# Nanobody variants against the GST C-terminal domain of yeast elongation factor 1 gamma

The site posed a problem of fit: a largely hydrophobic helical surface, bordered by polar and charged residues, had to be covered without crowding it or burying unpaired polar groups. The target was the GST C-terminal domain of the putative elongation factor 1 gamma homolog from Saccharomyces cerevisiae. All structures and binding effects were computed predictions, not measurements.

Target sequence: DFKTRADILRWESLSNSDFLNEVCEVFFPLIGVKPYNATEFKAARENVDTIVSLYEKRLKKQQYLVCDDHETLADLISAAAFSLGFISFFDETWRSKHPEVTRWFNRVIKSRFFEGEFESFKMCETEMQPIK

Starting nanobody: ELQLVESGGGLVQAGGSLTVSCAASGDIAGIFMMGWSRQAPGKERELVAEIIMFMLKNYADTVKGRFTISRDNAKNTLYLQMNSLKPEDTAMYYCAAVQHSRGRSYLHWGQGTQVTVSG

Co-folded model of the target and the binder:
């Protein structure tokens, strides 16, 4: 019980700070919100994949980030951050290398908590290219 | 088509507070991110705050602790509450939305609302 609350806070913190920051550093240049910088973009891409490996490893062991049989706030917050990747640079090739995260994401976005906001959501087939 | 209209800008004294609003109307389906950017004279537009999927809030370091972003889903209206305003916060404030449709993402901007901080 106490460990469960601590786990929720840990995964929420990772998603809401470290992961979101790196994903945005990739996403914003892709959609033209920030200027493209090749060095920073490459570093952010690498950092994203490094952080994603933690999620992939966890989700090989259980269906959700904290609990095996049901979602928690950790899953909802994390899925929101992942959605930026799935619409822009987590393409078919990337998803084939990260099957557990992809399966988990598809399950979590069907949560009624999102109130149908993901009904028209469609993952990118090919990663977007930065606007140079 | 999606329309974004900002309001609430104006002149305010340093140390004061102001709330700007952005009303989204028209084709609002698929909006998954909304936020505020600002542009001061002679400077590039910079991100101030954003909300992703109605949950995740992110702020520029220069405004953390002073600005609060929020969204009223029933009214499709985004807010930026600005407290402890400084002269360097003077800028045109633009609402932005990212809309996902048919496998593509589209960035939309409003026309902006001027915030001027004096004193």
């Amino acid at each position: 019980d106490f460990k469960t609350r601590a786990d929720i806070l840990r995964w929420e913190s990772l998603s809401n700070s470290d992961f979101l920051n790196e994903v945005c550093e990739v996403f914003f240049p892709l959609i033209g919100v920030k200027p493209y910088n090749a060095t920073e973009f490459k570093a952010a891409r690498e950092n994203v994949d490094t952080i994603v490996s933690l999620y992939e490893k966890r989700l090989k062991k259980q269906q959700y980030l904290v609990c095996d049989d049901h979602e928690t706030l950790a899953d909802l917050i994390s899925a929101a951050a992942f959605s930026l990747g799935f619409i822009s640079f987590f393409d078919e090739t990337w998803r084939s290398k990260h099957p557990e995260v992809t399966r988990w994401f598809n399950r979590v976005i069907k949560s009624r908590f999102f109130e149908g906001e993901f009904e028209s959501f469609k993952m990118c087939e090919t990663e977007m290219q930065p606007i140079k | 088509e999606l329309q974004l209209v900002e309001s609430g800008g104006g002149l305010v004294q340093a140390g004061g507070s102001l709330t700007v609003s952005c009303a989204a109307s028209g084709d609002i389906a698929g909006i998954f991110m909304m936020g505020w950017s600002r542009q001061a004279p002679g400077k590039e537009r910079e991100l101030v705050a954003e909300i992703i999927m109605f949950m995740l809030k992110n702020y520029a370091d220069t405004v953390k602790g002073r600005f609060t972003i929020s969204r009223d889903n029933a009214k499709n209206t985004l807010y930026l509450q600005m407290n402890s305003l400084k002269p360097e916060d003077t800028a045109m404030y633009y609402c932005a939305a990212v809309q996902h449709s048919r496998g593509r993402s589209y960035l939309h901007w409003g026309q902006g609302t001027q915030v001027t901080v004096s004193g």

Numbering is sequential along each chain and follows no antibody scheme. Each candidate carried one mutation on the current lead, initially the starting nanobody.

## F32V

Predicted affinity with F32V improved over the starting design. In CDR1, phenylalanine had rested against target F27, L84 and I87, whereas valine only grazed I87. Binder I52 gained target A80 and binder N58 gained target L20, although binder H100 lost target F121. The smaller side chain may have let CDR2 settle closer. This candidate became the current lead.

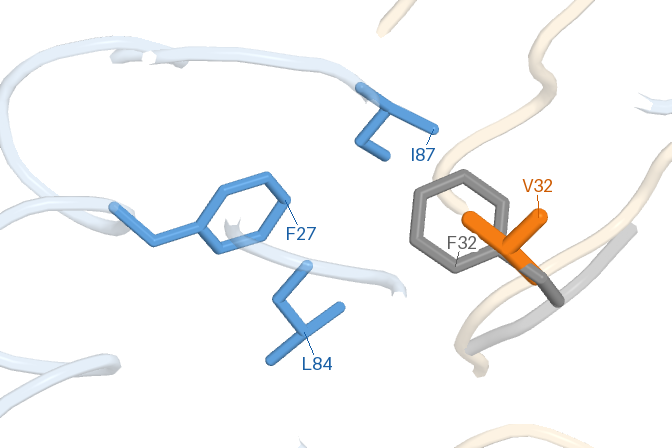
F32V beside target F27, L84 and I87, with the old side chain gray, the new one orange and target residues blue. Throughout, dashed lines are the polar contacts of just the one model drawn; the discussion ignores those that don't recur across predictions.

## V98L

With V98L applied, binding was predicted to stay about the same. This CDR3 position kept its contact with target F27 and extended to I87, while binder L107 lost target V33. The gain and loss may have offset each other, and the mutation was not kept.

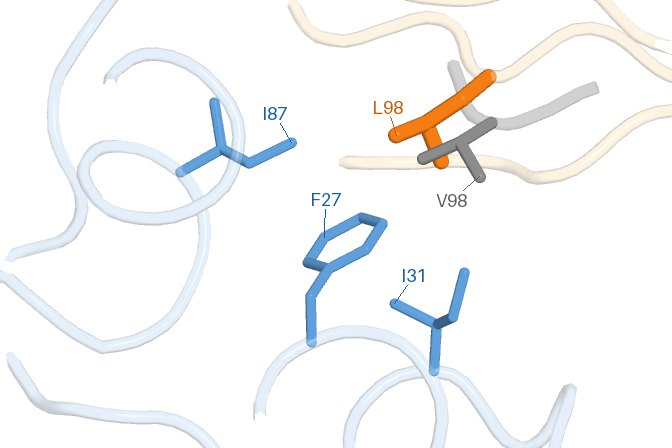
V98L beside target F27, I31 and I87.

## E50V

One would expect the E50V variant to bind more tightly than the current lead. The CDR2 glutamate had only brushed target C24 and F28, but valine sat against the F28 ring. Replacing a charge beside this nonpolar patch probably lowered the cost of excluding water. Binder N58 also traded contact with target L20 for a hydrogen bond to N21, while binder I52 and M55 lost target A80 and F114, respectively. The current lead became F32V/E50V.

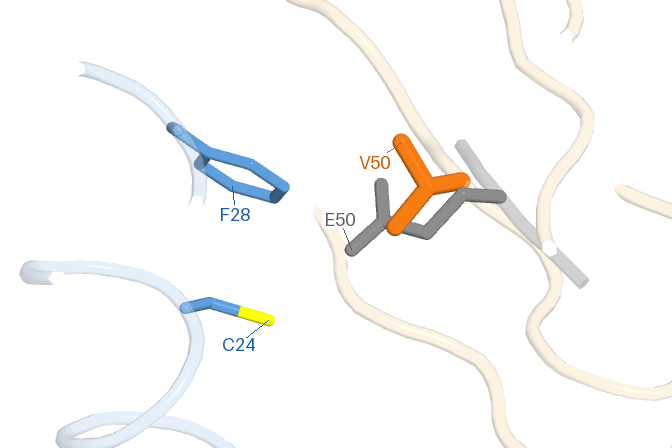
E50V beside target C24 and F28.

## I52T

Predicted affinity with I52T fell far below that of the current lead. The CDR2 isoleucine had bridged target L20 and L84, whereas threonine scarcely reached L84. Neighboring contacts shifted too: binder F54 gained target A80 and F118 but lost F113, and binder M53 and M55 lost target A80 and I77, respectively. A shorter, polar side chain apparently suited the space between the leucines poorly. Isoleucine stayed.

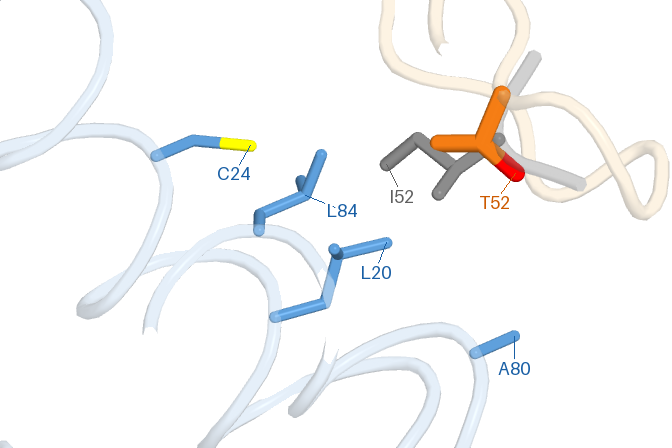
I52T beside target L20, C24, A80 and L84.

## G30S

With G30S applied, modelled binding was reduced. The CDR1 glycine had made no consistent target contact. Serine made a marginal one with target S120, and binder L56 lost target N16. These changes explained little, though the loop may have depended on the backbone freedom of glycine. The mutation was dropped.

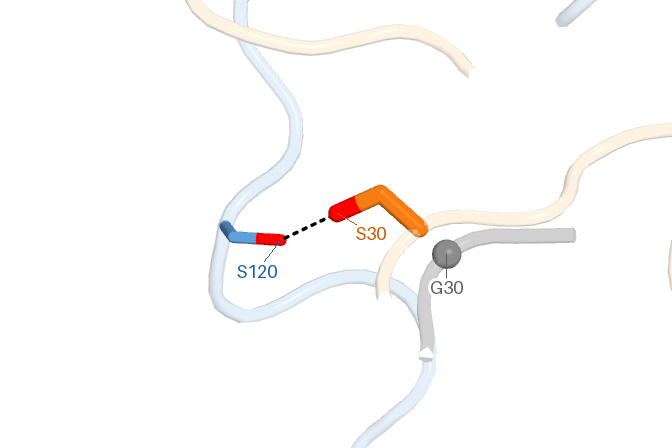
G30S beside target S120.

## S105T

The S105T variant was expected to bind more weakly than the current lead. Both side chains at this CDR3 position only skimmed target I31 and I87, but binder V98 lost its contact with target I31. The added methyl group may have disturbed the loop's fit, so serine remained.

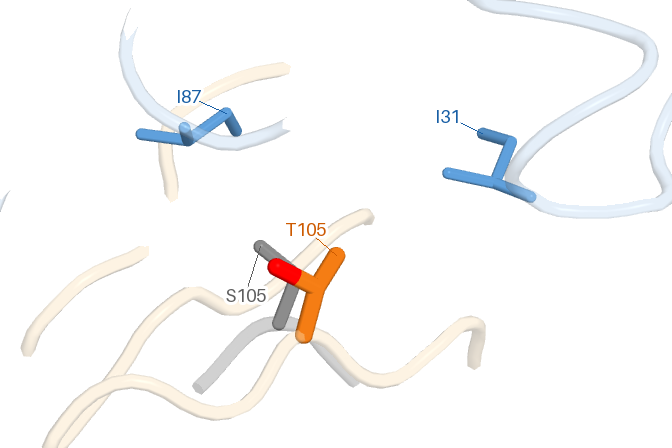
S105T beside target I31 and I87.

## N58F

For N58F, computed affinity diminished versus the current lead. The CDR2 asparagine had formed a hydrogen bond to target N21. Phenylalanine lay against target F28 instead, and binder I52 lost target L20. The new aromatic contact apparently did not repay those losses, and the candidate was set aside.

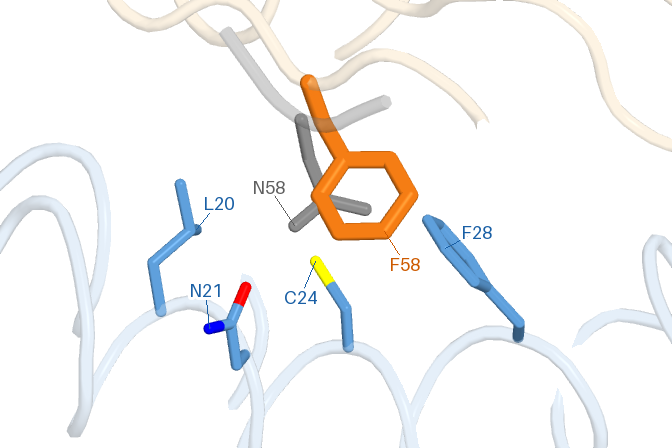
N58F beside target L20, N21, C24 and F28.

## G103Q

With G103Q applied, predicted binding was roughly maintained. The CDR3 glycine had hardly met target K122, whereas glutamine contacted K122 and E125 and hydrogen-bonded to the latter. The cost of ordering and desolvating a flexible polar side chain may have cancelled the benefit. The current lead was unchanged.

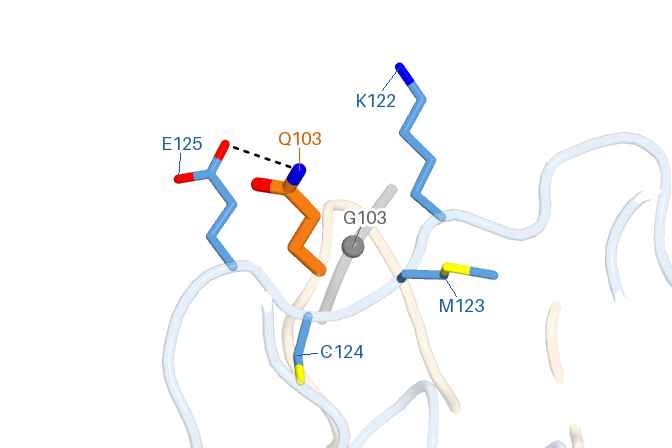
G103Q beside target K122, M123, C124 and E125.

## I31T

One would expect the binder's I31T variant to bind more weakly than the current lead. Either side chain at this CDR1 position made only glancing contact with target E117, but binder M55 lost target A80. Direct contacts did not explain the result; isoleucine may have helped support the binding loops. It was retained.

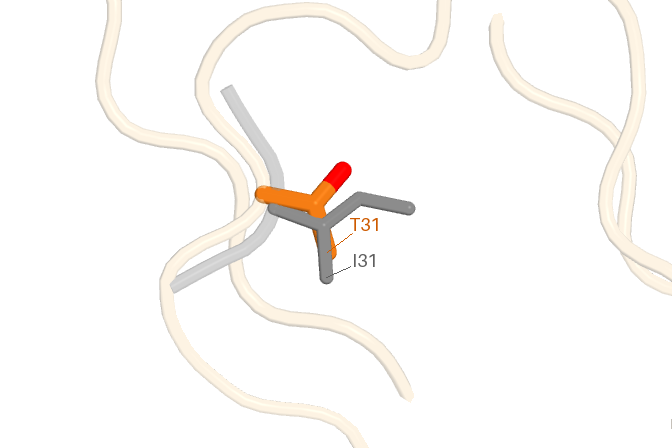
The binder's I31T mutation, with no target residue close enough to be drawn.

## M53Y

Predicted affinity with M53Y declined from that of the current lead. The CDR2 methionine had fitted against target A80, E117 and F118. Tyrosine kept E117 and F118 but lost A80, and binder F54 and M55 both lost target F113. The rigid ring probably fitted this space less well than a flexible chain. It was not carried forward.

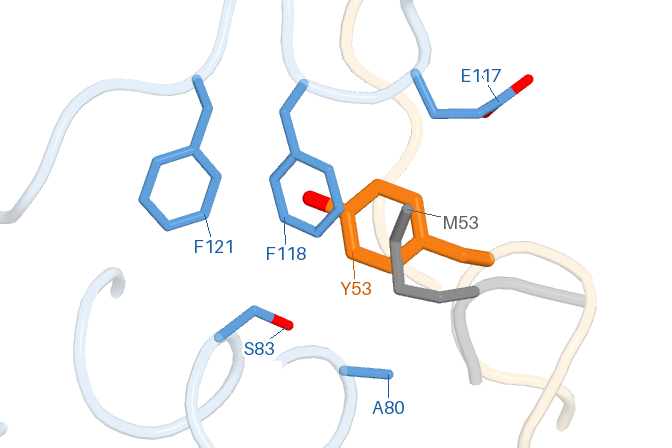
M53Y beside target A80, S83, E117, F118 and F121.

## M55N

With M55N applied, binding was predicted to weaken. This CDR2 methionine had covered target I77, A80 and F113, while asparagine found no lasting partner. Binder F54 shifted from target F113 to L73, L76 and I77, and binder I52 and M53 lost target L20 and A80, respectively. A short amide seemed a poor match for this hydrophobic patch, and methionine stayed.

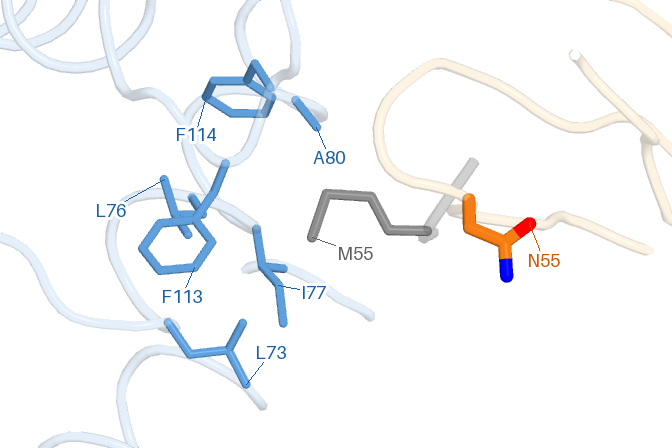
M55N beside target L73, L76, I77, A80, F113 and F114.

## H100F

The H100F variant was expected to bind far more weakly than the current lead. The CDR3 histidine had contacted target I87 and F121 and hydrogen-bonded to the K122 backbone. Phenylalanine touched I87 and K122, but its ring could not form that bond. Binder F54 and M55 also lost target F113, and binder L56 lost target N16, suggesting that histidine helped position the wider interface. The mutation was dropped.

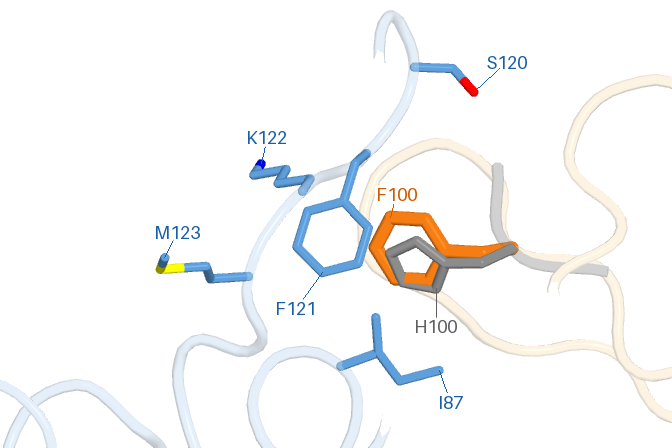
H100F beside target I87, S120, F121, K122 and M123.

## M53E

For M53E, modelled affinity diminished versus the current lead. Glutamate kept the methionine's contacts with target A80 and F118, lost E117 and formed a hydrogen bond to S83. Binder F54 and M55 lost target F113, and binder L56 lost target N16. Placing a negative charge in a largely nonpolar space near target E117 probably cost more than the bond returned. The current lead stood.

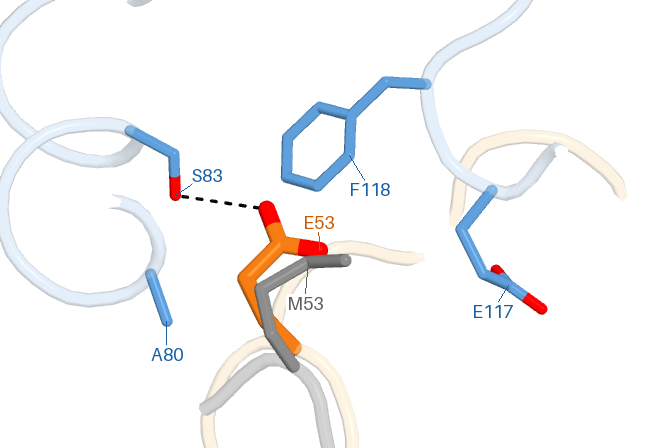
M53E beside target A80, S83, E117 and F118.

## V98Y

With V98Y applied, predicted binding was enhanced. Tyrosine preserved the valine's contacts with target F27 and I31 and added I87. Further along CDR3, S101 gained a hydrogen bond to target S120, and binder R102 formed a backbone-to-backbone bond with the same residue. Framework L47 also reached target K34.

Leucine at position 98 had reached target I87 without benefit, so that contact alone was an unlikely explanation. The larger ring may have both covered the patch and seated CDR3 against the target loop. The current lead became F32V/E50V/V98Y.

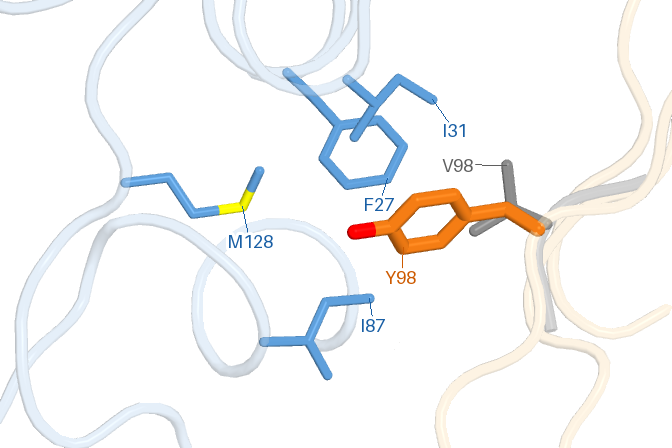
V98Y beside target F27, I31, I87 and M128.

## M53L

One would expect the M53L variant to bind more weakly than the current lead. Leucine met target A80 and F118 just as methionine had, so the contacts did not explain the decline. Together with the tyrosine and glutamate results, it suggested a preference for a flexible, unbranched, nonpolar side chain. Methionine was kept.

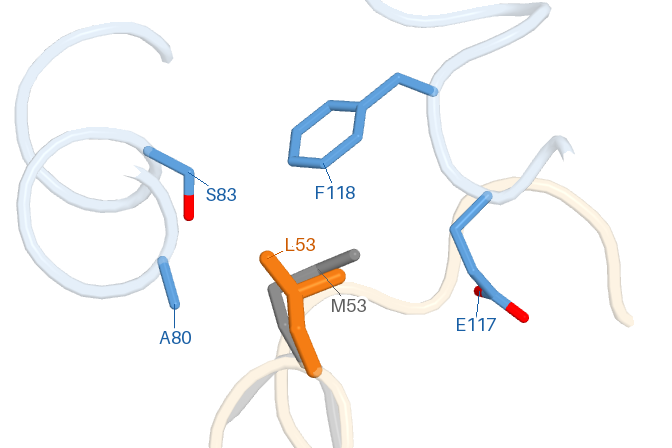
M53L beside target A80, S83, E117 and F118.

## F32V/E50V/V98Y

The best design overall combined F32V, E50V and V98Y, and its predicted binding was far better than that of the starting nanobody. Its interface was modelled with confidence.

Final sequence: ELQLVESGGGLVQAGGSLTVSCAASGDIAGIVMMGWSRQAPGKERELVAVIIMFMLKNYADTVKGRFTISRDNAKNTLYLQMNSLKPEDTAMYYCAAYQHSRGRSYLHWGQGTQVTVSG

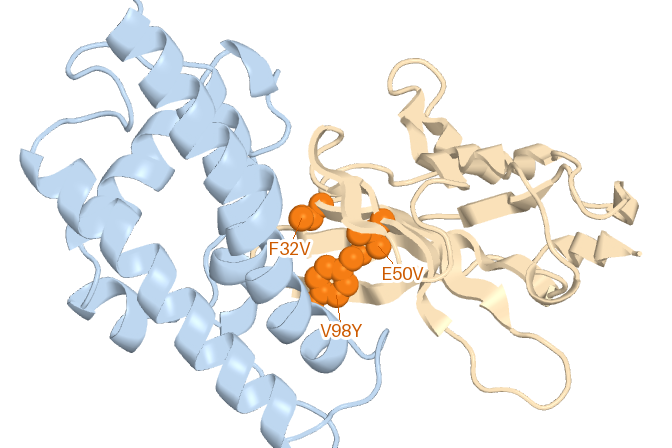
The whole final complex, with the target pale blue, the binder pale orange and the F32V/E50V/V98Y side chains as orange spheres.

The predictions favored a hydrophobic CDR2 against the target helices. This meant isoleucine at binder position 52 for target L20 and L84, methionine at 53 for target A80 and F118, and methionine at 55 for target L76, I77, F113 and F114. Binder F54 and L56 completed that surface, and binder L47, L107 and W109 gathered around target V33, though none of these was varied. Valine was preferred to phenylalanine at binder position 32 and to glutamate at 50, while tyrosine did best at 98.

The favored polar contacts joined binder H100 to the target K122 backbone, binder N58 to target N21, and binder S101 and R102 to target S120. The predictions argued against replacing binder N58 or H100 with phenylalanine, putting short polar residues at 52 or 55, or introducing a ring, charge or branch at 53. They also favored keeping binder G30, I31 and S105, even though these made little direct contact with the target.